# Mutating a nanobody against Stutzerimonas stutzeri NudC

The target is the Nudix hydrolase domain of the NAD-capped RNA hydrolase NudC from Stutzerimonas stutzeri.

Target sequence: PRLSPSMIVLVTRGDELLLARSPRFAPGVYSTLAGYVEPGESVEQCVAREVREEVGVDIHPPQYIASQGWPFPHSLMLGFHAEYAGGEIVPQPEEIEDARWFHIDNLPALPARQSIARYLIELY

Starting nanobody, numbered sequentially along the chain: EVQLVESGGGVVQPGGSLRLSCAASGFRIRFFLIYWYRQAAGIERELIARIFNEDNIYYVDSVKGRFTISRDNSENTMYLQMNSLRAEDTGLYYCAKQRSALGRPEPEFIWGQGTLVTVSS

Here is the predicted structure of the unmutated complex.
């Protein structure tokens, strides 16, 4: 089987991190944004597009940080940091329960320590 | 409620044209990647085109040059202009939006009900 590329991105604004939660998350838990690379786009295009779709903001070109192989299914997740470039947060209707800026010194409950989402947050 | 409703399908002769519409509600279409898929009898749905904005449009090879995807943000509607139709274009045409990946282990889509296109002489 072939690998399906996906991305995960931590959007930053100085000492603040843009985190989001879906209704499916345990209460109070927030995470970074993620999405799947579509036919005909680059990973960088995917990152910018997914951030706009999920939370409505623009970013500067993302910086690749790390990747993680995911053997079930056949997935390759590419991790990024990206600086905020403008726009107001507009959470995707019915999909994103809440999205907002959190100061790095006052973060919400985060994903499990072993996740790439937590890694991106901790590295920043 | 997020919904997609297709219309504009019909019976047309080979070489003819049709314009399909995908009316969206519950979200603003201008901010999202929206897809056209088609499904011929006995075959899995196949991607044919998708649009995020005028600089980010994709067509599969079999429809390039014949189909044009577009959208009207003020009407919250996506379109598929189909020209030079062939018998193999016959099928049920769906528009789709992908659900957020956040909290989902696999891709999931919101689908319309479909609109039937029949190309026959």
């Amino acid at each position: 089987p072939r690998l399906s590329p996906s991305m995960i991105v931590l959007v930053t604004r100085g000492d603040e991190l843009l985190l989001a939660r879906s209704p499916r998350f345990a209460p109070g838990v927030y995470s970074t944004l993620a999405g799947y690379v579509e036919p005909g786009e680059s990973v960088e295009q995917c990152v910018a597009r997914e951030v706009r779709e999920e939370v409505g903001v623009d970013i500067h070109p993302p910086q690749y940080i790390a990747s993680q192989g995911w053997p079930f299914p056949h997935s390759l997740m590419l991790g990024f940091h990206a600086e905020y470039a403008g726009g107001e947060i507009v959470p995707q209707p019915e999909e994103i329960e809440d999205a907002r800026w959190f100061h790095i010194d006052n973060l919400p409950a985060l994903p499990a320590r072993q996740s790439i989402a937590r890694y991106l947050i901790e590295l920043y | 409620e997020v919904q997609l409703v297709e219309s504009g399908g019909g019976v047309v002769q080979p070489g003819g044209s049709l314009r399909l519409s995908c009316a969206a509600s519950g979200f603003r279409i201008r901010f999202f990647l929206i897809y056209w898929y088609r499904q011929a009898a006995g075959i899995e749905r196949e991607l044919i085109a998708r649009i995020f904005n005028e600089d980010n449009i994709y067509y599969v090879d079999s429809v390039k040059g014949r189909f044009t995807i577009s959208r009207d943000n003020s009407e919250n509607t996506m379109y598929l202009q189909m020209n030079s139709l062939r018998a193999e274009d016959t099928g049920l045409y769906y528009c789709a939006k992908q659900r957020s990946a956040l909290g989902r282990p696999e891709p999931e889509f919101i689908w319309g009900q479909g609109t039937l296109v029949t190309v026959s002489s």

Every structure and outcome here is a computed prediction, and none comes from an experiment.

## Design 1: L33E

L33E, in CDR1, ranks far lower than the starting design. The binder's Leu33 rests against target Glu38 and Arg49 and makes a backbone hydrogen bond to target Glu53. The mutant has no reliable modelled pose, but a likely cause is repulsion between the new carboxylate and those two glutamates. The starting sequence remains the working design.

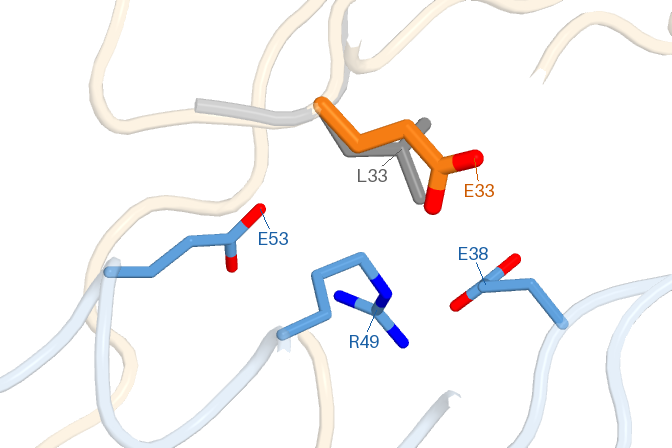
L33E laid onto the earlier pose, with the old side chain gray, the new one orange, and target Glu38, Arg49 and Glu53 blue. The close-ups each come from a single predicted structure, whose polar contacts are dashed; a bond that most other predictions lack is treated as absent in the text.

## Design 2: R99N

The CDR3 mutation R99N is predicted to be very harmful. The binder's Arg99 lies along target Glu95 and forms a salt bridge with it, whereas the mutant cannot be placed with confidence. Short, neutral asparagine probably gives up both the packing and the charge pairing. Arg99 stays.

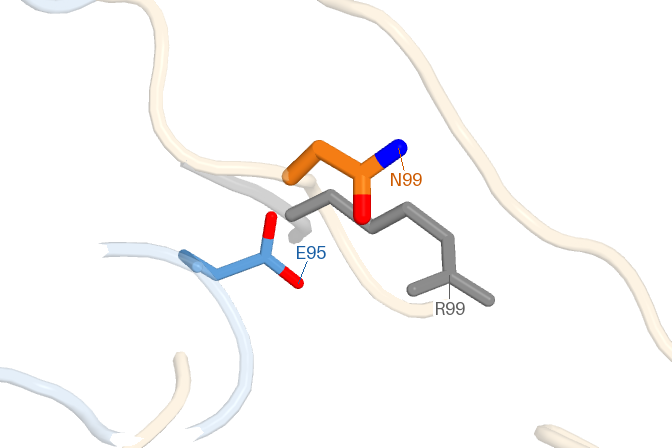
R99N beside target Glu95.

## Design 3: F52Y

With F52Y in CDR2, the design ranks higher. The binder's Phe52 contacts target Arg49, Arg52 and Glu53, while Tyr52 packs only against Arg49. A hydroxyl may suit such charged surroundings, but the contacts do not explain the gain. Tyr52 enters the working design.

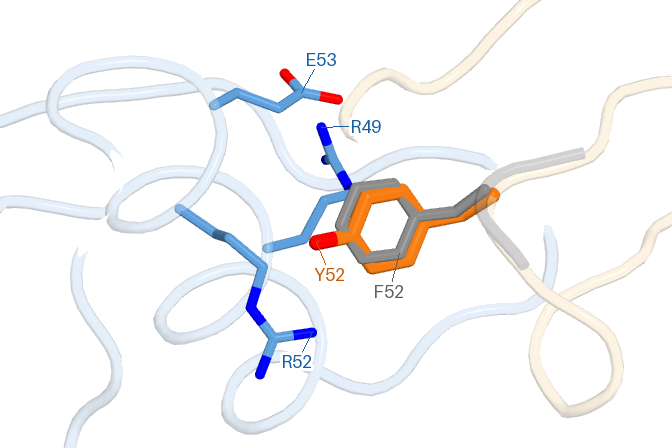
F52Y with target Arg49, Arg52 and Glu53.

## Design 4: F32S and G103Q

Together, F32S in CDR1 and G103Q in CDR3 rank far lower than the working design. The binder's Phe32 sits against target Glu53 and Gln92, and its Gly103 grazes target Ser22, Arg24 and Phe25. No dependable pose emerges for the mutant. Losing the ring, crowding the glycine site or both could be responsible, and neither mutation is kept.

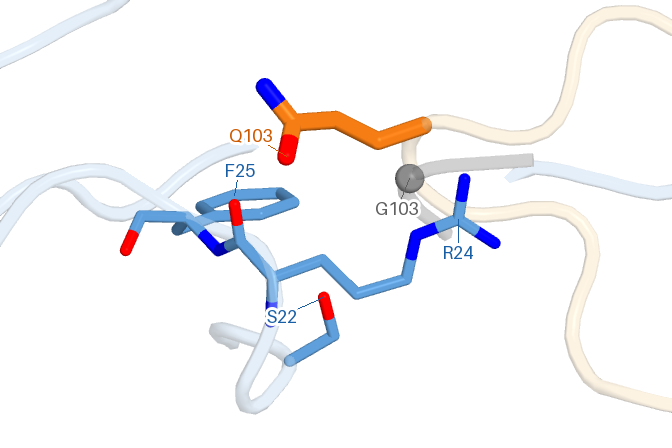
G103Q near target Ser22, Arg24 and Phe25.

## Design 5: F32Y

F32Y alone is predicted to be strongly harmful. Tyrosine retains the ring that the binder's Phe32 sets against target Glu53 and Gln92, yet the modelled complex becomes uncertain. This suggests that the site has no room for a hydroxyl, or buries it without a partner. The working design keeps Phe32.

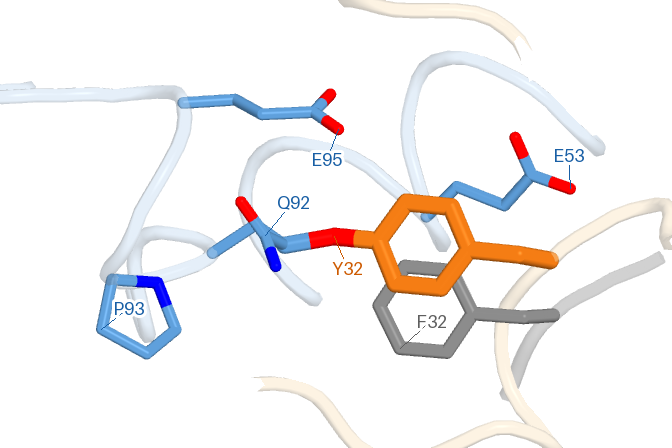
F32Y among target Glu53, Gln92, Pro93 and Glu95.

## Design 6: L102V

The design carrying L102V in CDR3 ranks much lower. The binder's Leu102 reaches a largely hydrophobic patch formed by target Ala20, Arg21, Phe25, Leu33 and Ile96. Valine yields no convincing pose and is dropped. Being shorter and branched nearer the backbone, it plausibly cannot fill the same space.

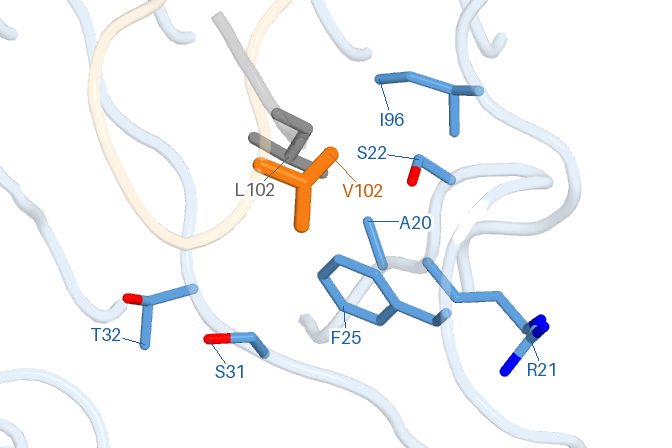
L102V with surrounding target residues, including Ala20, Arg21, Phe25 and Ile96.

## Design 7: Y58W and R99K

Pairing Y58W in CDR2 with R99K in CDR3 is predicted to do considerable harm. In the working design, Tyr58 leans on target Pro39 and Arg99 pairs with target Glu95, but the mutant's placement is unresolved. Tryptophan may be too bulky, or lysine may keep the charge without matching arginine's reach and hydrogen bonding. The effects cannot be separated, and both mutations are discarded.

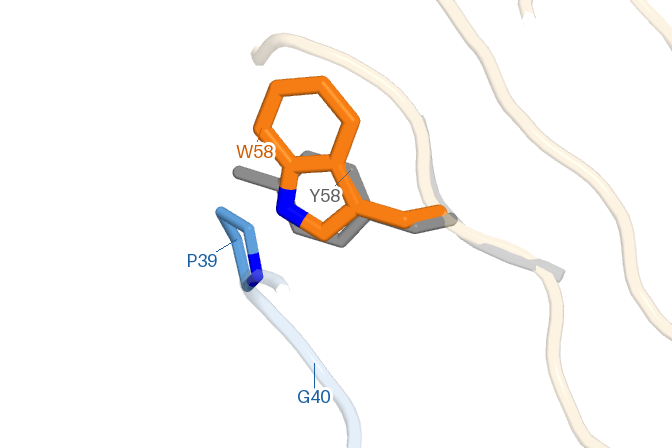
Y58W next to target Pro39 and Gly40.

## Design 8: F31V

F31V, in CDR1, is predicted to be harmless, ranking about level with the working design. The binder's Phe31 only brushes target Glu53, and Val31 makes similarly faint contact with target Arg52 and Glu53. The ring seems to contribute little in this pose. With nothing gained, Phe31 stays.

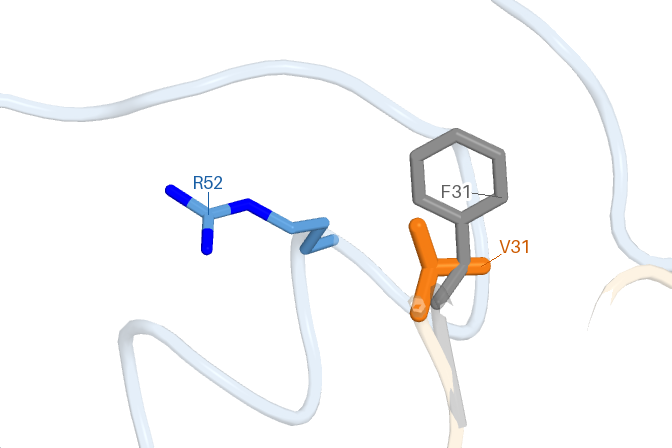
F31V near target Arg52.

## Design 9: P107T

P107T in CDR3 sends the design far lower in rank. The binder's Pro107 lies against target Tyr36, and the threonine variant has no trustworthy pose. Proline packs well on aromatic rings and also restrains the backbone, so either property may be what is missed. Pro107 is retained.

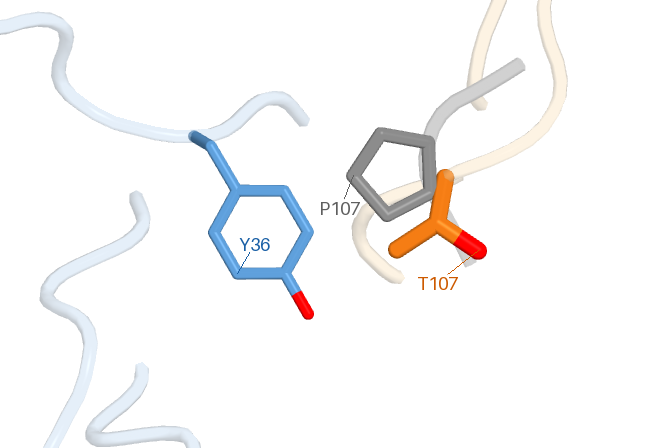
P107T beside target Tyr36.

## Design 10: F31P and G103A

The combination of F31P and G103A ranks far lower and is set aside. Both original binder residues touch the target only lightly, Phe31 at Glu53 and Gly103 at Ser22, Arg24 and Phe25, yet the mutant cannot be positioned reliably. Loop shape is a possible explanation: proline could distort CDR1, or CDR3 could need glycine's small size and flexibility.

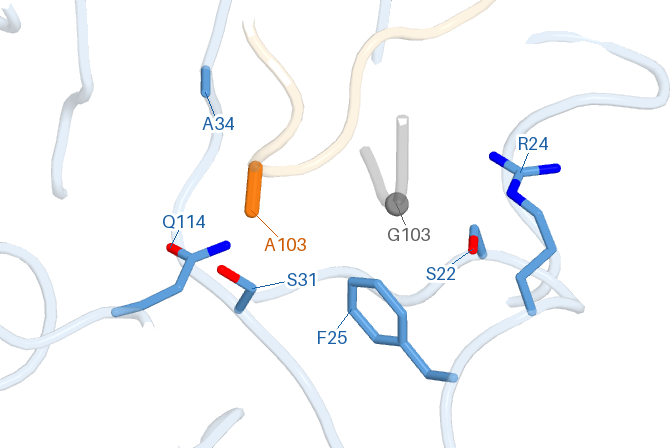
G103A laid onto the earlier pose, with target residues including Ser22, Arg24 and Phe25.

## Design 11: S100G

S100G, in CDR3, is predicted to be very harmful. The binder's Ser100 hydrogen-bonds to target Glu54, and meets target Glu95 through both packing and a backbone hydrogen bond. Glycine removes the hydroxyl and loosens the backbone, which may be why no well-defined complex results. Ser100 remains.

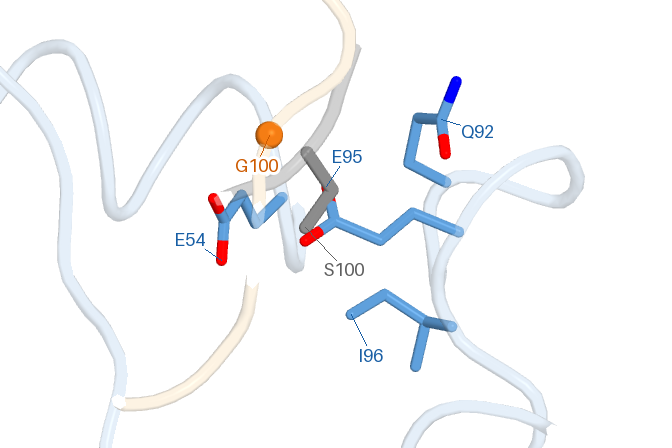
S100G with target Glu54, Gln92, Glu95 and Ile96.

## Design 12: Y58P and R99L

With Y58P and R99L, the design ranks lower. The binder's Pro58 hardly reaches target Pro39, where Tyr58 packs. Its Leu99 still lies against target Glu95 but cannot form arginine's salt bridge, and a backbone hydrogen bond from binder Glu1 to target Glu94 also disappears. Any of these losses could contribute, and neither mutation is carried forward.

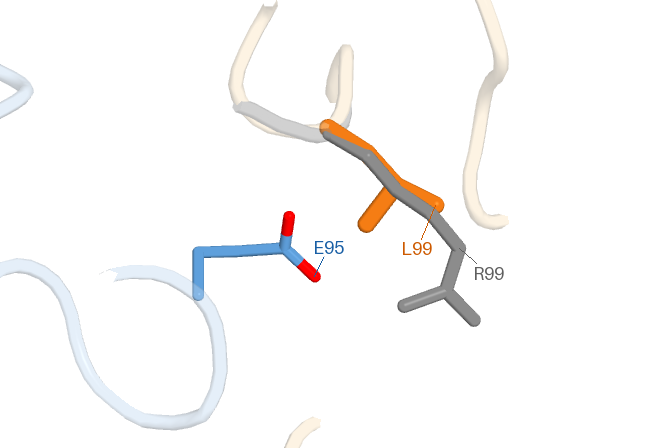
R99L beside target Glu95.

## Design 13: L33A

L33A is predicted to be helpful. The binder's Ala33 keeps the backbone hydrogen bond to target Glu53 but gives up leucine's packing against target Glu38 and Arg49. Elsewhere, binder Arg50 now presses against Glu38, binder Tyr35 loses its hydrogen bond to that glutamate, and binder Glu106 gains a backbone hydrogen bond to target Tyr36.

The smaller side chain may let its neighbours settle differently. Since leucine's bulk appears dispensable, the harm from L33E more likely reflects charge. Ala33 joins the working design.

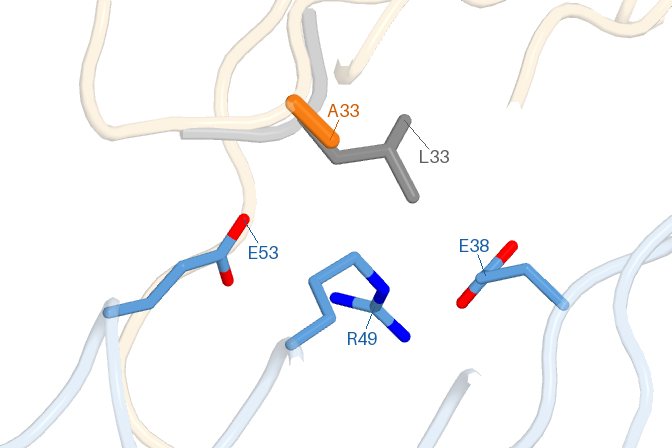
L33A with target Glu38, Arg49 and Glu53.

## Design 14: Q98R

Adding Q98R in CDR3 ranks the design higher. Where the binder's Gln98 hydrogen-bonds to target Glu38, Arg98 forms a salt bridge, which apparently outweighs the nearby positive charge of target Arg49. Binder Tyr35 regains its hydrogen bond to Glu38, while binder Arg104 and Glu106 lose backbone hydrogen bonds to target Tyr36. The working design takes on Arg98.

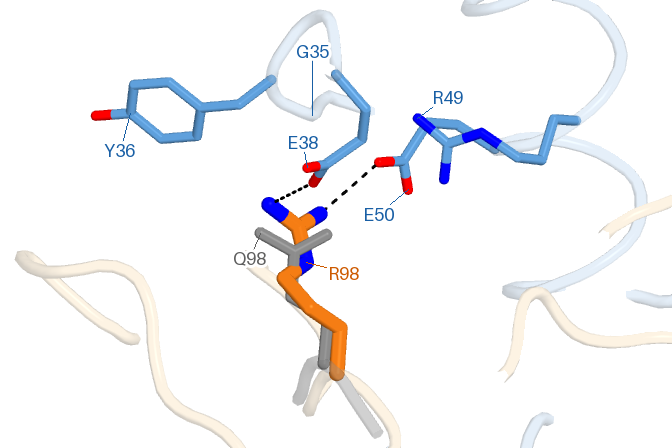
Q98R among target Gly35, Tyr36, Glu38, Arg49 and Glu50.

## Design 15: F32P

F32P ranks far lower and is not kept. The binder's Pro32 still contacts target Glu53 but lacks phenylalanine's packing against target Gln92. Binder Phe31 picks up contacts with target Gly56 and Val90, seemingly too little to compensate. Taken with F32Y, this suggests a site closely fitted to a plain phenyl ring.

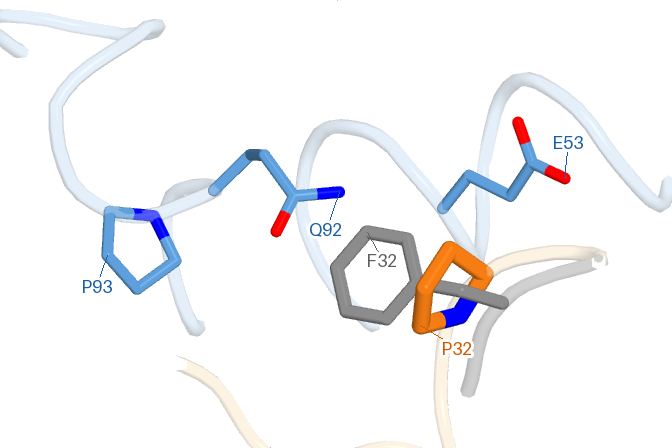
F32P with target Glu53, Gln92 and Pro93.

## Design 16: R30S and Y52F

R30S in CDR1, together with the reversion Y52F, is predicted to be helpful. The binder's Arg30 holds a positive charge close to target Arg52, whereas neutral Ser30 merely skims it. Binder Phe52 keeps tyrosine's packing against target Arg49 and adds target Arg52. New contacts also join binder Phe27 to target Pro93 and binder Phe31 to target Gly56.

Relief of repulsion is a plausible reason, especially as tyrosine outranks phenylalanine in an earlier background, but neither mutation is isolated here. Both are kept.

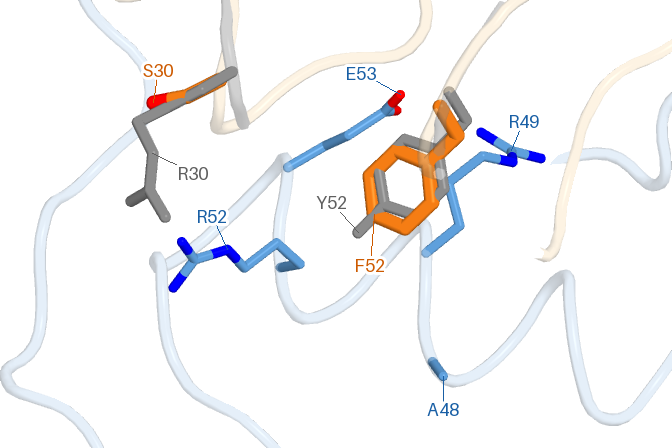
Y52F and R30S with target Ala48, Arg49, Arg52 and Glu53.

## The final design: R30S, L33A and Q98R

Design 16 is the best overall. It ranks far higher than the start and has a confidently predicted interface.

Final sequence: EVQLVESGGGVVQPGGSLRLSCAASGFRISFFAIYWYRQAAGIERELIARIFNEDNIYYVDSVKGRFTISRDNSENTMYLQMNSLRAEDTGLYYCAKRRSALGRPEPEFIWGQGTLVTVSS

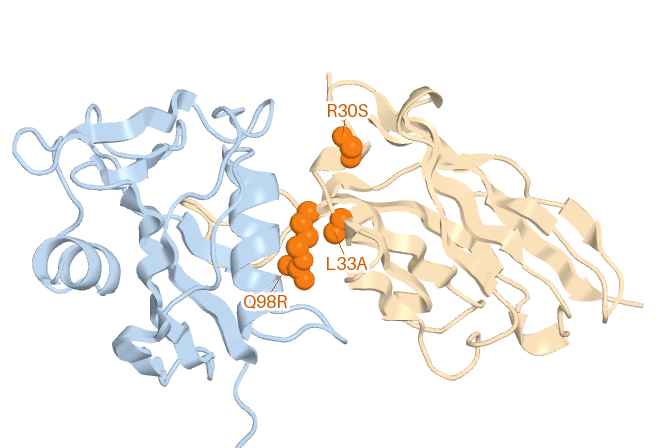
The whole final complex, with the target pale blue, the binder pale orange and the side chains that differ from the start as orange spheres.

## What this target wants from a binder

The predictions favor positive charges and hydrogen-bond donors facing the target's glutamates. Binder Arg98 and Tyr35 engage target Glu38, binder Arg99 pairs with target Glu95, and the hydroxyl of binder Ser100 suits target Glu54.

They also favor closely fitted nonpolar side chains: binder Phe32 against target Glu53 and Gln92, binder Leu102 in the patch around target Phe25 and Ile96, and binder Pro107 on target Tyr36. Small alanine is preferred at binder position 33, where the backbone supplies the hydrogen bond. At binder position 52, either phenylalanine or tyrosine can cover target Arg49, and the best design pairs phenylalanine with a neutral residue at position 30, near target Arg52.

On the binder, the predictions argue against an acid at position 33, against replacing Arg99, Ser100 or Pro107 in the ways tried, and against even the conservative F32Y and L102V. Mutations at Tyr58 and Gly103 appear only in lower-ranking pairs, so the case for preserving those residues is less certain.